# Shaping a minibinder for a DUF3788 family protein

A tryptophan lies on a strand of the target, a DUF3788 family protein from Bacteroidia, in a site it shares with several tyrosines. Our binder is a helical protein of 72 residues. Every structure and binding verdict here comes from prediction, with nothing measured.

Target sequence: MSKGFFTNKNSKPTDVEIIDIVGKTKDNLELLFRYLTDELRLKGELKFYGINYGWALRFNKSGKSVVSIYPHKDCLTVQIILNKSQTDFALSSGFDSKIVQTIKNTEPIHEGKWVYLTVDERTEISAIKKLVDIRIKIK

Starting binder: PDRFRKLIRDFLELLRRVREARARGASESEVAAILEQALMRADDGEDAVLSSPAEAAFYKRMVERVLARMEQ

This is the structural model for those sequences.
């Protein structure tokens, strides 16, 4: 199953299509989007790398990936890269067991762990914001 | 020379990961996902070897050729 719902390279999704698909998760998507754009001053760009992932809203800082958001049916797949230091810091930060297990079970490649988290309407979005902060602030 | 050598080693390591995945019985879709992740990594800017635009572009073309061959 692809990380995102929109798997046609030639059909970039519109904002309306994204909101429609994420359904009940739209409030959390909006909260995360406002944090990234308004507070962190990052710009999102829709990117497509393959049908096994789909279109993602990708946010970079200084040329490095901060977070990628893959809209899916009634949820989001959120991807964050954590290097060794960022991983160690995250694991000592009191995240809930689901997030901790996801980080622990992710095998690193080269520079770090490519962590994929499912976010739905029940997800405490503050946890996602905290992971974004770790990605930006911890060296 | 050192950057080119590192670039080639990185690509050969990617191909090794693909070979190992196939040996474990990975589907064509799973193999494609490994290669698609390599395209994302080339745009990521985290990897010093791929931080040069020219080297990243070359690496992406190599990966894209492998993906294209898989489509048959």
């Amino acid at each position: 199953m692809s990380k995102g719902f929109f798997t046609n390279k030639n059909s970039k999704p519109t904002d309306v299509e994204i909101i429609d698909i994420v359904g009940k998760t739209k409030d959390n998507l909006e909260l995360l989007f406002r944090y990234l754009t308004d507070e962190l001053r990052l710009k999102g760009e829709l990117k497509f790398y393959g049908i096994n992932y789909g279109w993602a809203l990708r946010f970079n800082k200084s040329g490095k990936s901060v977070v990628s958001i893959y809209p899916h049916k009634d949820c989001l797949t959120v991807q964050i890269i954590l290097n060794k230091s960022q991983t160690d810091f995250a694991l000592s930060s009191g995240f809930d067991s689901k997030i901790v297990q996801t980080i622990k079970n992710t095998e690193p490649i080269h520079e770090g762990k490519w962590v994929y988290l499912t976010v739905d309407e029940r997800t405490e979005i503050s946890a996602i914001k905290k992971l974004v902060d770790i990605r930006i602030k911890i060296k | 020379p050192d950057r080119f050598r590192k670039l080639i080693r990185d690509f050969l390591e990617l191909l090794r990961r693909v070979r190992e995945a196939r040996a474990r019985g990975a589907s064509e879709s799973e193999v494609a996902a490994i290669l698609e992740q390599a395209l994302m990594r080339a745009d990521d800017g985290e990897d010093a070897v791929l931080s040069s635009p020219a080297e990243a572009a070359f690496y992406k073309r190599m990966v894209e050729r492998v993906l294209a061959r898989m489509e048959q």

Each variant is built from the baseline, the best design so far, and compared with it. Mutations are always in the binder, and the residues they contact belong to the target.

## 1. Arg17Ile and Asp43Glu

Problem: Arg17, on the first helix, grazes the target's Ile109. Asp43, on the second, rests against Tyr49 and hydrogen-bonds to it. What follows from Arg17Ile and Asp43Glu?

Solution: Computed binding goes down sharply, and the variant cannot be placed reliably. Glutamate keeps the charge but reaches farther, which may spoil the Tyr49 bond, though either mutation could be responsible.

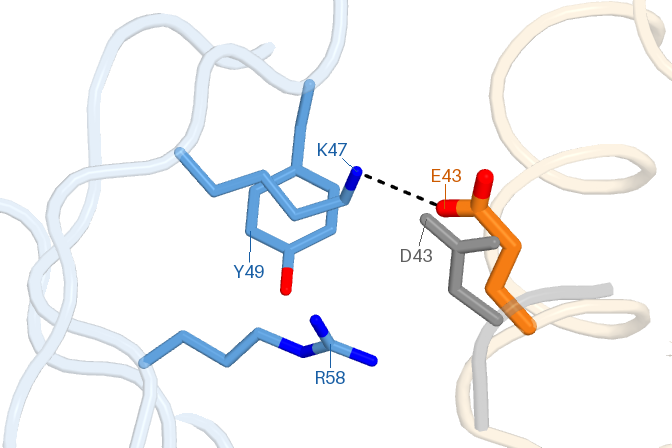
Asp43Glu beside Tyr49 and Arg58, with the old side chain gray, the new one orange and target residues blue. Throughout, dashed lines are the polar contacts of just the one model drawn; the text goes by what most predictions agree on, which may be fewer bonds.

## 2. Asp44Thr and Asp47Ser

Problem: Asp44 pairs backbone to backbone with the target's Ser65, while Asp47, in a loop, sits near the similarly charged Glu111. How do Asp44Thr and Asp47Ser fare?

Solution: Computed binding goes up, and this becomes the baseline. Thr44 keeps the backbone bond and nestles against Ser65, Ile81 and Trp114, while Ser47 only brushes Glu111. Added packing and relief from repulsion may both help.

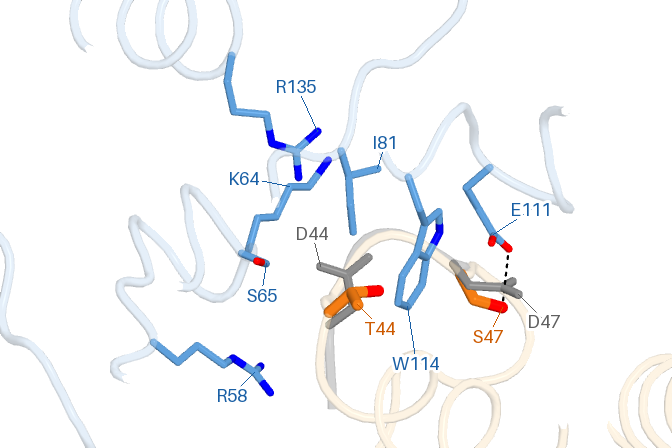
Asp44Thr and Asp47Ser near target Ser65, Ile81, Glu111 and Trp114.

## 3. Glu36Ala and Glu46Arg

Problem: Glu36, on the second helix, lies along the target loop from Tyr49 to Tyr53, hydrogen-bonding to Asn52 and the loop's backbone. Glu46, in a binder loop, touches Glu111 and forms a salt bridge with Arg135. What do Glu36Ala and Glu46Arg do?

Solution: Computed binding goes far down, leaving no dependable pose. Alanine lacks side-chain hydrogen bonds, and arginine would likely repel Arg135.

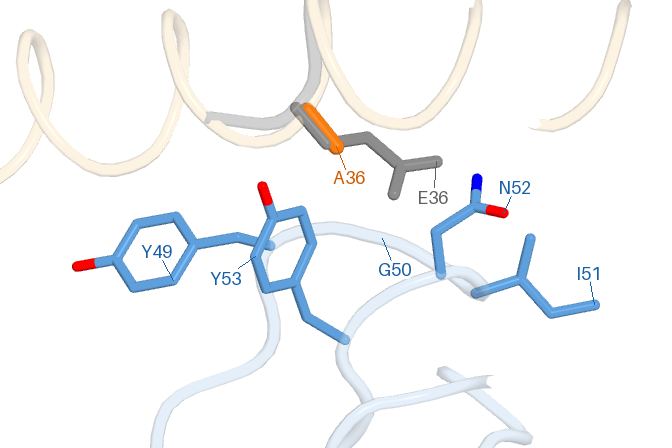
Glu36Ala, overlaid on the baseline pose, by the target loop from Tyr49 to Tyr53.

## 4. Leu14Ala and Arg41Tyr

Problem: Leu14 has no lasting target contact. Arg41 lies against His110 and Trp114 and forms a salt bridge with Glu111. What comes of Leu14Ala and Arg41Tyr?

Solution: Up goes computed binding, and both mutations are kept. Tyr41 gives up the salt bridge but stays against His110 and Trp114, whose rings plausibly suit an aromatic neighbor. Ala14 makes no steady contact, yet on its helix Glu13 now meets His110 and Arg17 settles on Ile109, so the credit may be shared.

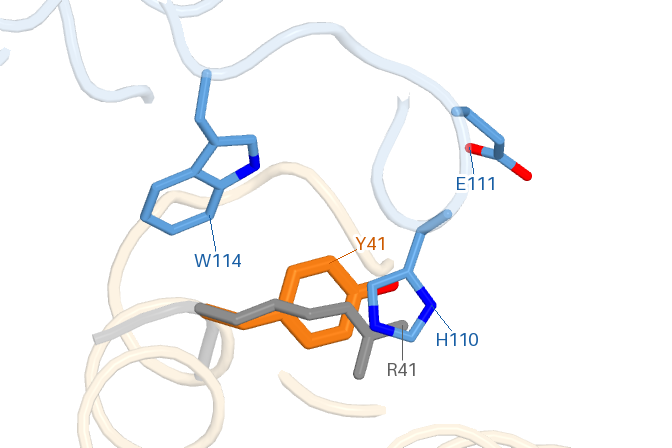
Arg41Tyr with target His110, Glu111 and Trp114.

## 5. Met40Val and Asp43Gln

Problem: Met40 sits among the target's Tyr49, Tyr53 and Trp114. Asp43 bonds to Tyr49 and, through a backbone hydrogen bond, to Arg58. Where do Met40Val and Asp43Gln lead?

Solution: Computed binding goes down steeply, and the pose is uncertain. Short, branched valine may not span the rings as flexible methionine does, and glutamine alters both length and charge.

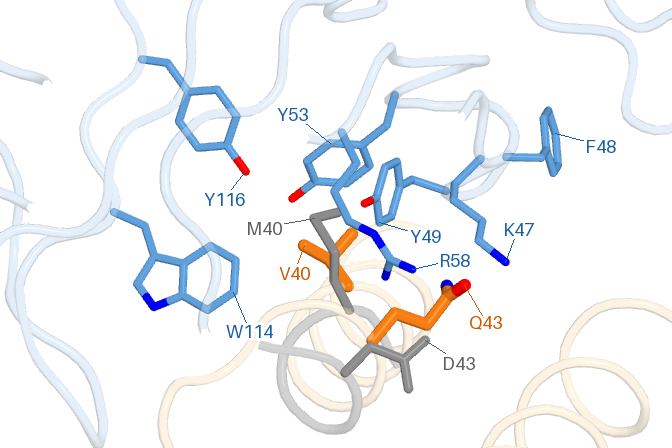
Met40Val and Asp43Gln near target Tyr49, Tyr53, Arg58 and Trp114.

## 6. Arg17Leu, Ala32Gly and Ala33Val

Problem: Arg17 rests on the target's Ile109, and Ala32 skims Asn52. Ala33 touches Asn52 and has a backbone hydrogen bond with Tyr53. What happens with Arg17Leu, Ala32Gly and Ala33Val?

Solution: Computed binding goes down a long way. Leu17 loses Ile109, Gly32 still skims Asn52, and Val33 touches Asn52 and Tyr53 without the backbone bond. Extra bulk may hold the helix off the target loop, and glycine may loosen the helix itself.

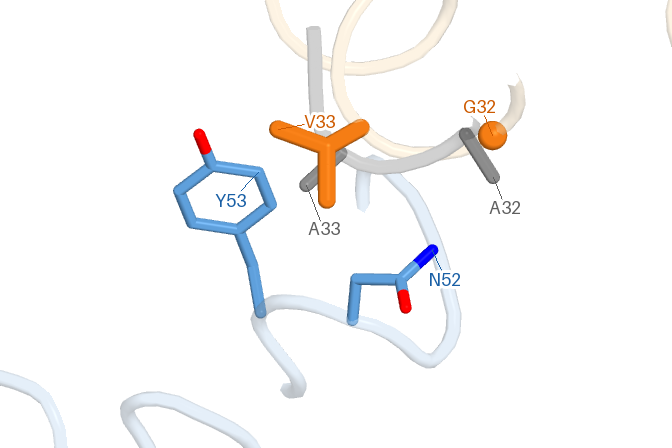
Ala33Val and Ala32Gly beside target Asn52 and Tyr53.

## 7. Asp10Arg, Gln37Glu and Tyr41Arg

Problem: Asp10 touches the target's His110, Gln37 touches Trp114, and Tyr41 touches both. What is the effect of Asp10Arg, Gln37Glu and Tyr41Arg?

Solution: Computed binding goes down heavily. Arg10 adds a salt bridge to Glu111 and Glu37 stays on Trp114, but Arg41 lacks the His110 contact. Losing the ring, or putting charge against tryptophan, may outweigh the new bridge.

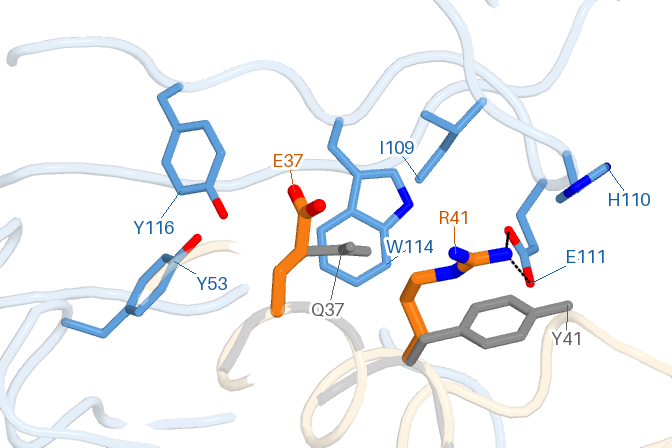
Tyr41Arg and Gln37Glu near target His110, Glu111 and Trp114.

## 8. Ala32Arg, Tyr41Arg and Thr44Ser

Problem: Ala32 skims the target's Asn52, Tyr41 lies on His110 and Trp114, and Thr44 fits against Ser65, Ile81 and Trp114. How does binding respond to Ala32Arg, Tyr41Arg and Thr44Ser?

Solution: Computed binding goes down. Arg32 grazes Ile51 and Asn52, while Arg41 touches both rings and bridges to Glu111. Ser44 keeps the backbone bond and Trp114 but stops packing against Ser65 and Ile81, suggesting that threonine's methyl group fills useful space. The reversal at 41 may also contribute.

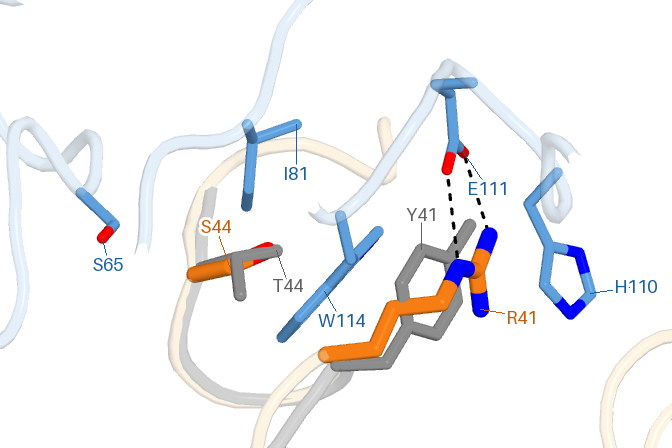
Thr44Ser and Tyr41Arg with target Ser65, Ile81, His110, Glu111 and Trp114.

## 9. Ser29Arg and Glu46Arg

Problem: Ser29 lightly touches the target's Asn52, and Glu46 pairs with Arg135. What do Ser29Arg and Glu46Arg bring?

Solution: With no trustworthy pose, computed binding goes far down. Arg46 is shared with variant 3, which points toward repulsion from Arg135 without isolating it.

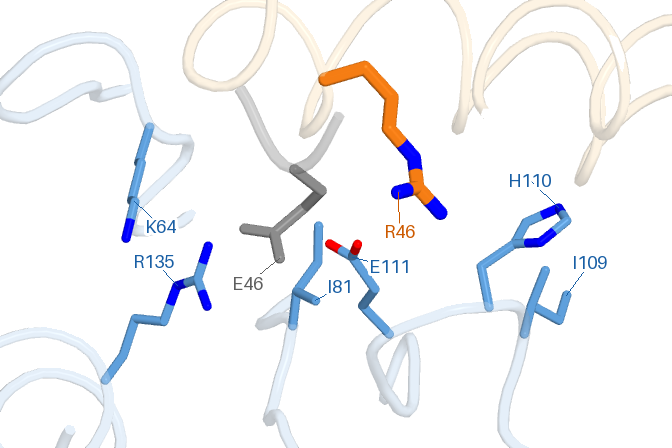
Glu46Arg near target Glu111 and Arg135.

## 10. Met40Lys and Asp43Thr

Problem: Met40 contacts the target's Tyr49, Tyr53 and Trp114, and Asp43 bonds to Tyr49 and Arg58. How do Met40Lys and Asp43Thr compare?

Solution: Computed binding goes down sharply, and no clear pose emerges. Lysine is long and flexible too, but burying its charge is probably costly, and threonine may not reach Tyr49.

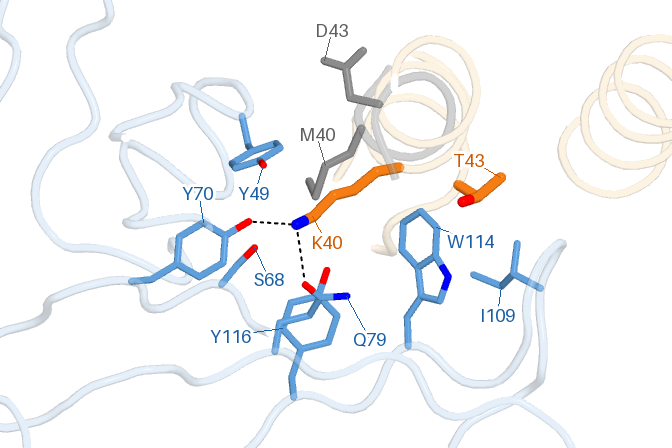
Met40Lys and Asp43Thr near target Tyr49, Tyr70 and Trp114.

## 11. Glu36Thr, Gln37Leu and Met40Tyr

Problem: Glu36 bonds to the target's Asn52, Gln37 leans on Trp114, and Met40 sits among the aromatic rings. What results from Glu36Thr, Gln37Leu and Met40Tyr?

Solution: Computed binding goes down greatly, and the binder's placement is unreliable. Threonine may fall short of Asn52 and tyrosine may crowd the rings. Leucine's part is unknown.

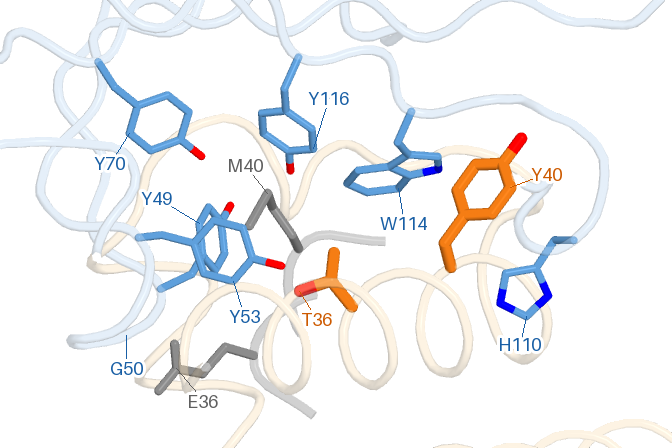
Glu36Thr and Met40Tyr, overlaid on the baseline pose, near target Tyr49, Tyr53 and Trp114.

## 12. Pro1Ser, Ala32Gln and Glu64Arg

Problem: The binder's Pro1 and its third-helix Glu64 have no lasting target contact, and Ala32 skims Asn52. What about Pro1Ser, Ala32Gln and Glu64Arg?

Solution: Computed binding goes up, making this the baseline. Gln32 brushes Ile51 and Asn52, and neighboring Ala33 now rests on Tyr53. Ser1 and Arg64 make no steady contact. These small shifts do not clearly explain the gain.

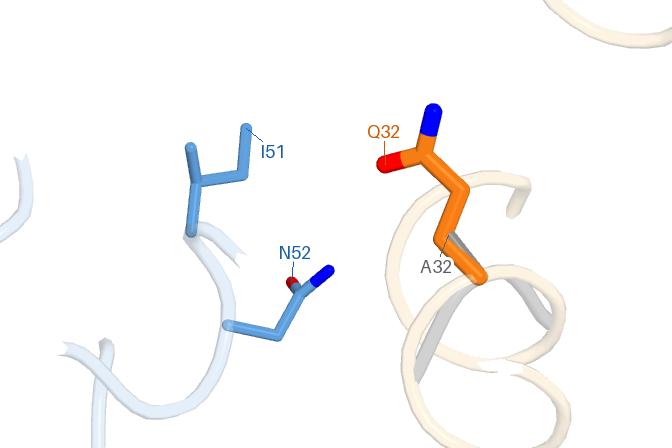
Ala32Gln beside target Ile51 and Asn52.

## 13. Glu36Lys and Met40Phe

Problem: Glu36 hydrogen-bonds to the target loop at Ile51 and Asn52, and Met40 meets Tyr49, Tyr53 and Trp114. What follows from Glu36Lys and Met40Phe?

Solution: Computed binding goes down steeply, without a credible pose. Lysine's side chain cannot accept hydrogen bonds as glutamate's does. Phenylalanine, although hydrophobic, may be too rigid for the space.

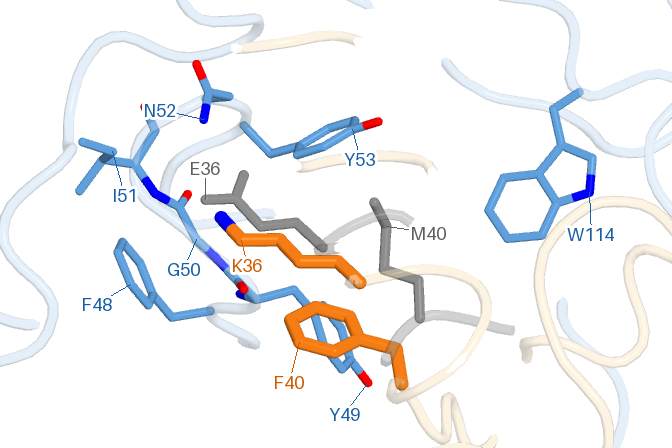
Glu36Lys and Met40Phe, overlaid on the baseline pose, near target Tyr49, Asn52, Tyr53 and Trp114.

## 14. Ser29Asn and Glu46Asp

Problem: Ser29 grazes the target's Asn52, and Glu46 bridges to Arg135. Where do Ser29Asn and Glu46Asp take the design?

Solution: Computed binding holds about level, so the baseline stays. Asp46 keeps the salt bridge, suggesting that charge matters more than length here. Asn29 gains a backbone hydrogen bond with Asn52, while Ala33 loses its packing on Tyr53.

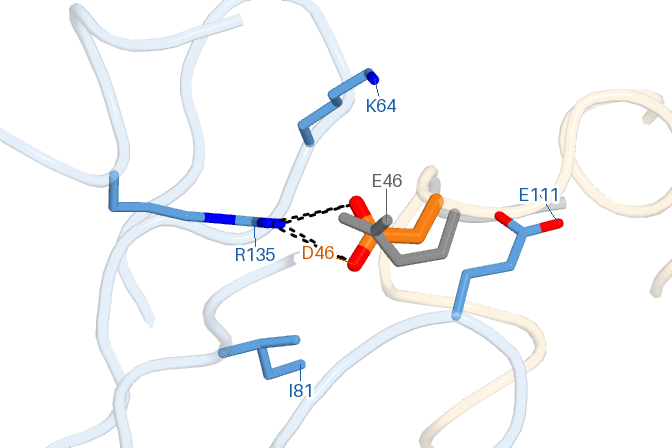
Glu46Asp near target Lys64, Glu111 and Arg135.

## 15. Ser29Gly, Ala33Leu and Asp43Glu

Problem: Ser29 grazes the target's Asn52. Ala33 lies against Asn52 and Tyr53, with a backbone bond to the latter, and Asp43 bonds to Tyr49. How do Ser29Gly, Ala33Leu and Asp43Glu fare?

Solution: Computed binding goes far down. Gly29 still grazes Asn52. Leu33 keeps its packing but, like valine earlier, loses the backbone bond. Glu43 trades the Tyr49 hydrogen bond for a salt bridge with Arg58. Both positions may need a shorter side chain.

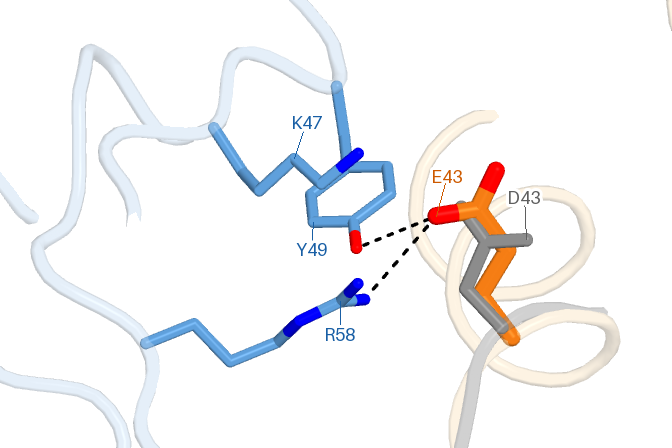
Asp43Glu with target Tyr49 and Arg58.

## 16. Asp43Ala, Gly45His and Glu46Tyr

Problem: Asp43 bonds to the target's Tyr49, Gly45 brushes its Gly63 and Lys64, and Glu46 pairs with Arg135. What do Asp43Ala, Gly45His and Glu46Tyr do?

Solution: Computed binding goes down markedly, and the pose is in doubt. The acids that held Tyr49 and Arg135 are gone, and histidine may strain a loop shaped around glycine.

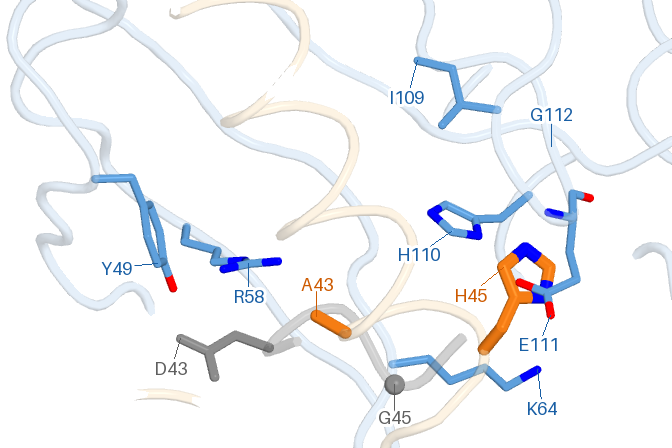
Asp43Ala and Gly45His, overlaid on the baseline pose, near target Tyr49, Arg58 and Lys64.

## 17. Glu36Gln and Met40Ser

Problem: Glu36 bonds to the target loop around Asn52, and Met40 lies among Tyr49, Tyr53 and Trp114. What happens with Glu36Gln and Met40Ser?

Solution: Again no reliable pose appears, and computed binding goes down sharply. Glutamine keeps the shape but swaps an acceptor for a donor, while serine probably leaves a gap between the rings.

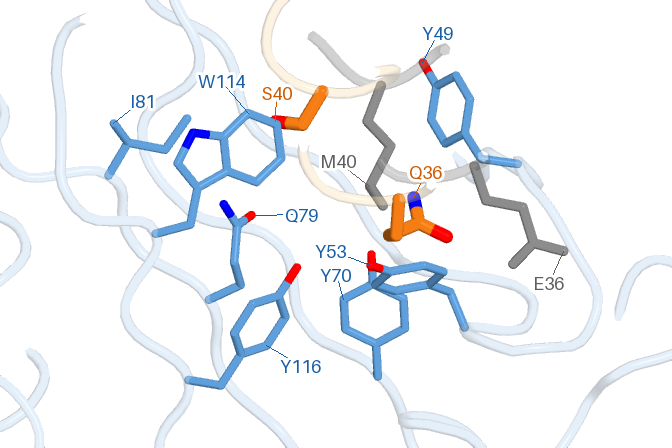
Glu36Gln and Met40Ser, overlaid on the baseline pose, near target Tyr49, Tyr53 and Trp114.

## What this target wants

Variant 12 is the best overall, with a confidently modelled interface and computed binding far above the start. It carries Pro1Ser, Leu14Ala, Ala32Gln, Arg41Tyr, Asp44Thr, Asp47Ser and Glu64Arg.

Final binder: SDRFRKLIRDFLEALRRVREARARGASESEVQAILEQALMYADTGESAVLSSPAEAAFYKRMVRRVLARMEQ

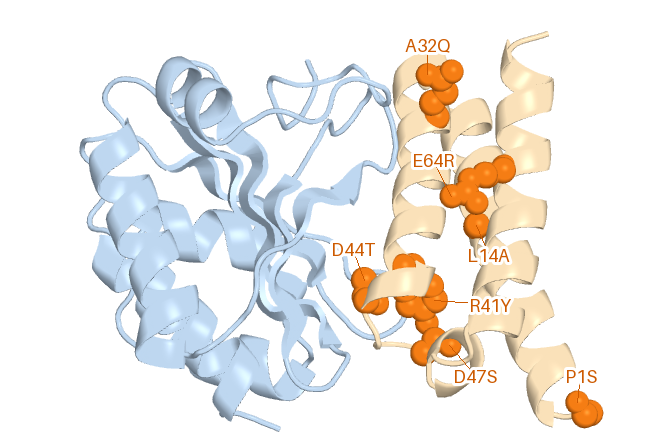
The final complex, with the target pale blue, the binder pale orange and side chains changed from the start as orange spheres.

The predictions favor an interface carried by the binder's second helix. It offers small Ala33 to the target's Tyr53, hydrogen-bond-accepting Glu36 to the Asn52 loop, flexible, hydrophobic Met40 to the aromatic cluster, and short, acidic Asp43 to Tyr49. Around Trp114 they favor neutral Gln37, aromatic Tyr41, and Thr44, whose backbone pairs with Ser65. Either acid at binder position 46 serves Arg135, and the first helix adds contacts with Ile109 and His110.

They disfavor bulk at 33, positive charge at 46, and every replacement tried at 36, 40 and 43. Adding a salt bridge while giving up packing or a hydrogen bond is not predicted to pay. Because mutations always come in groups here, each single-position preference remains an inference.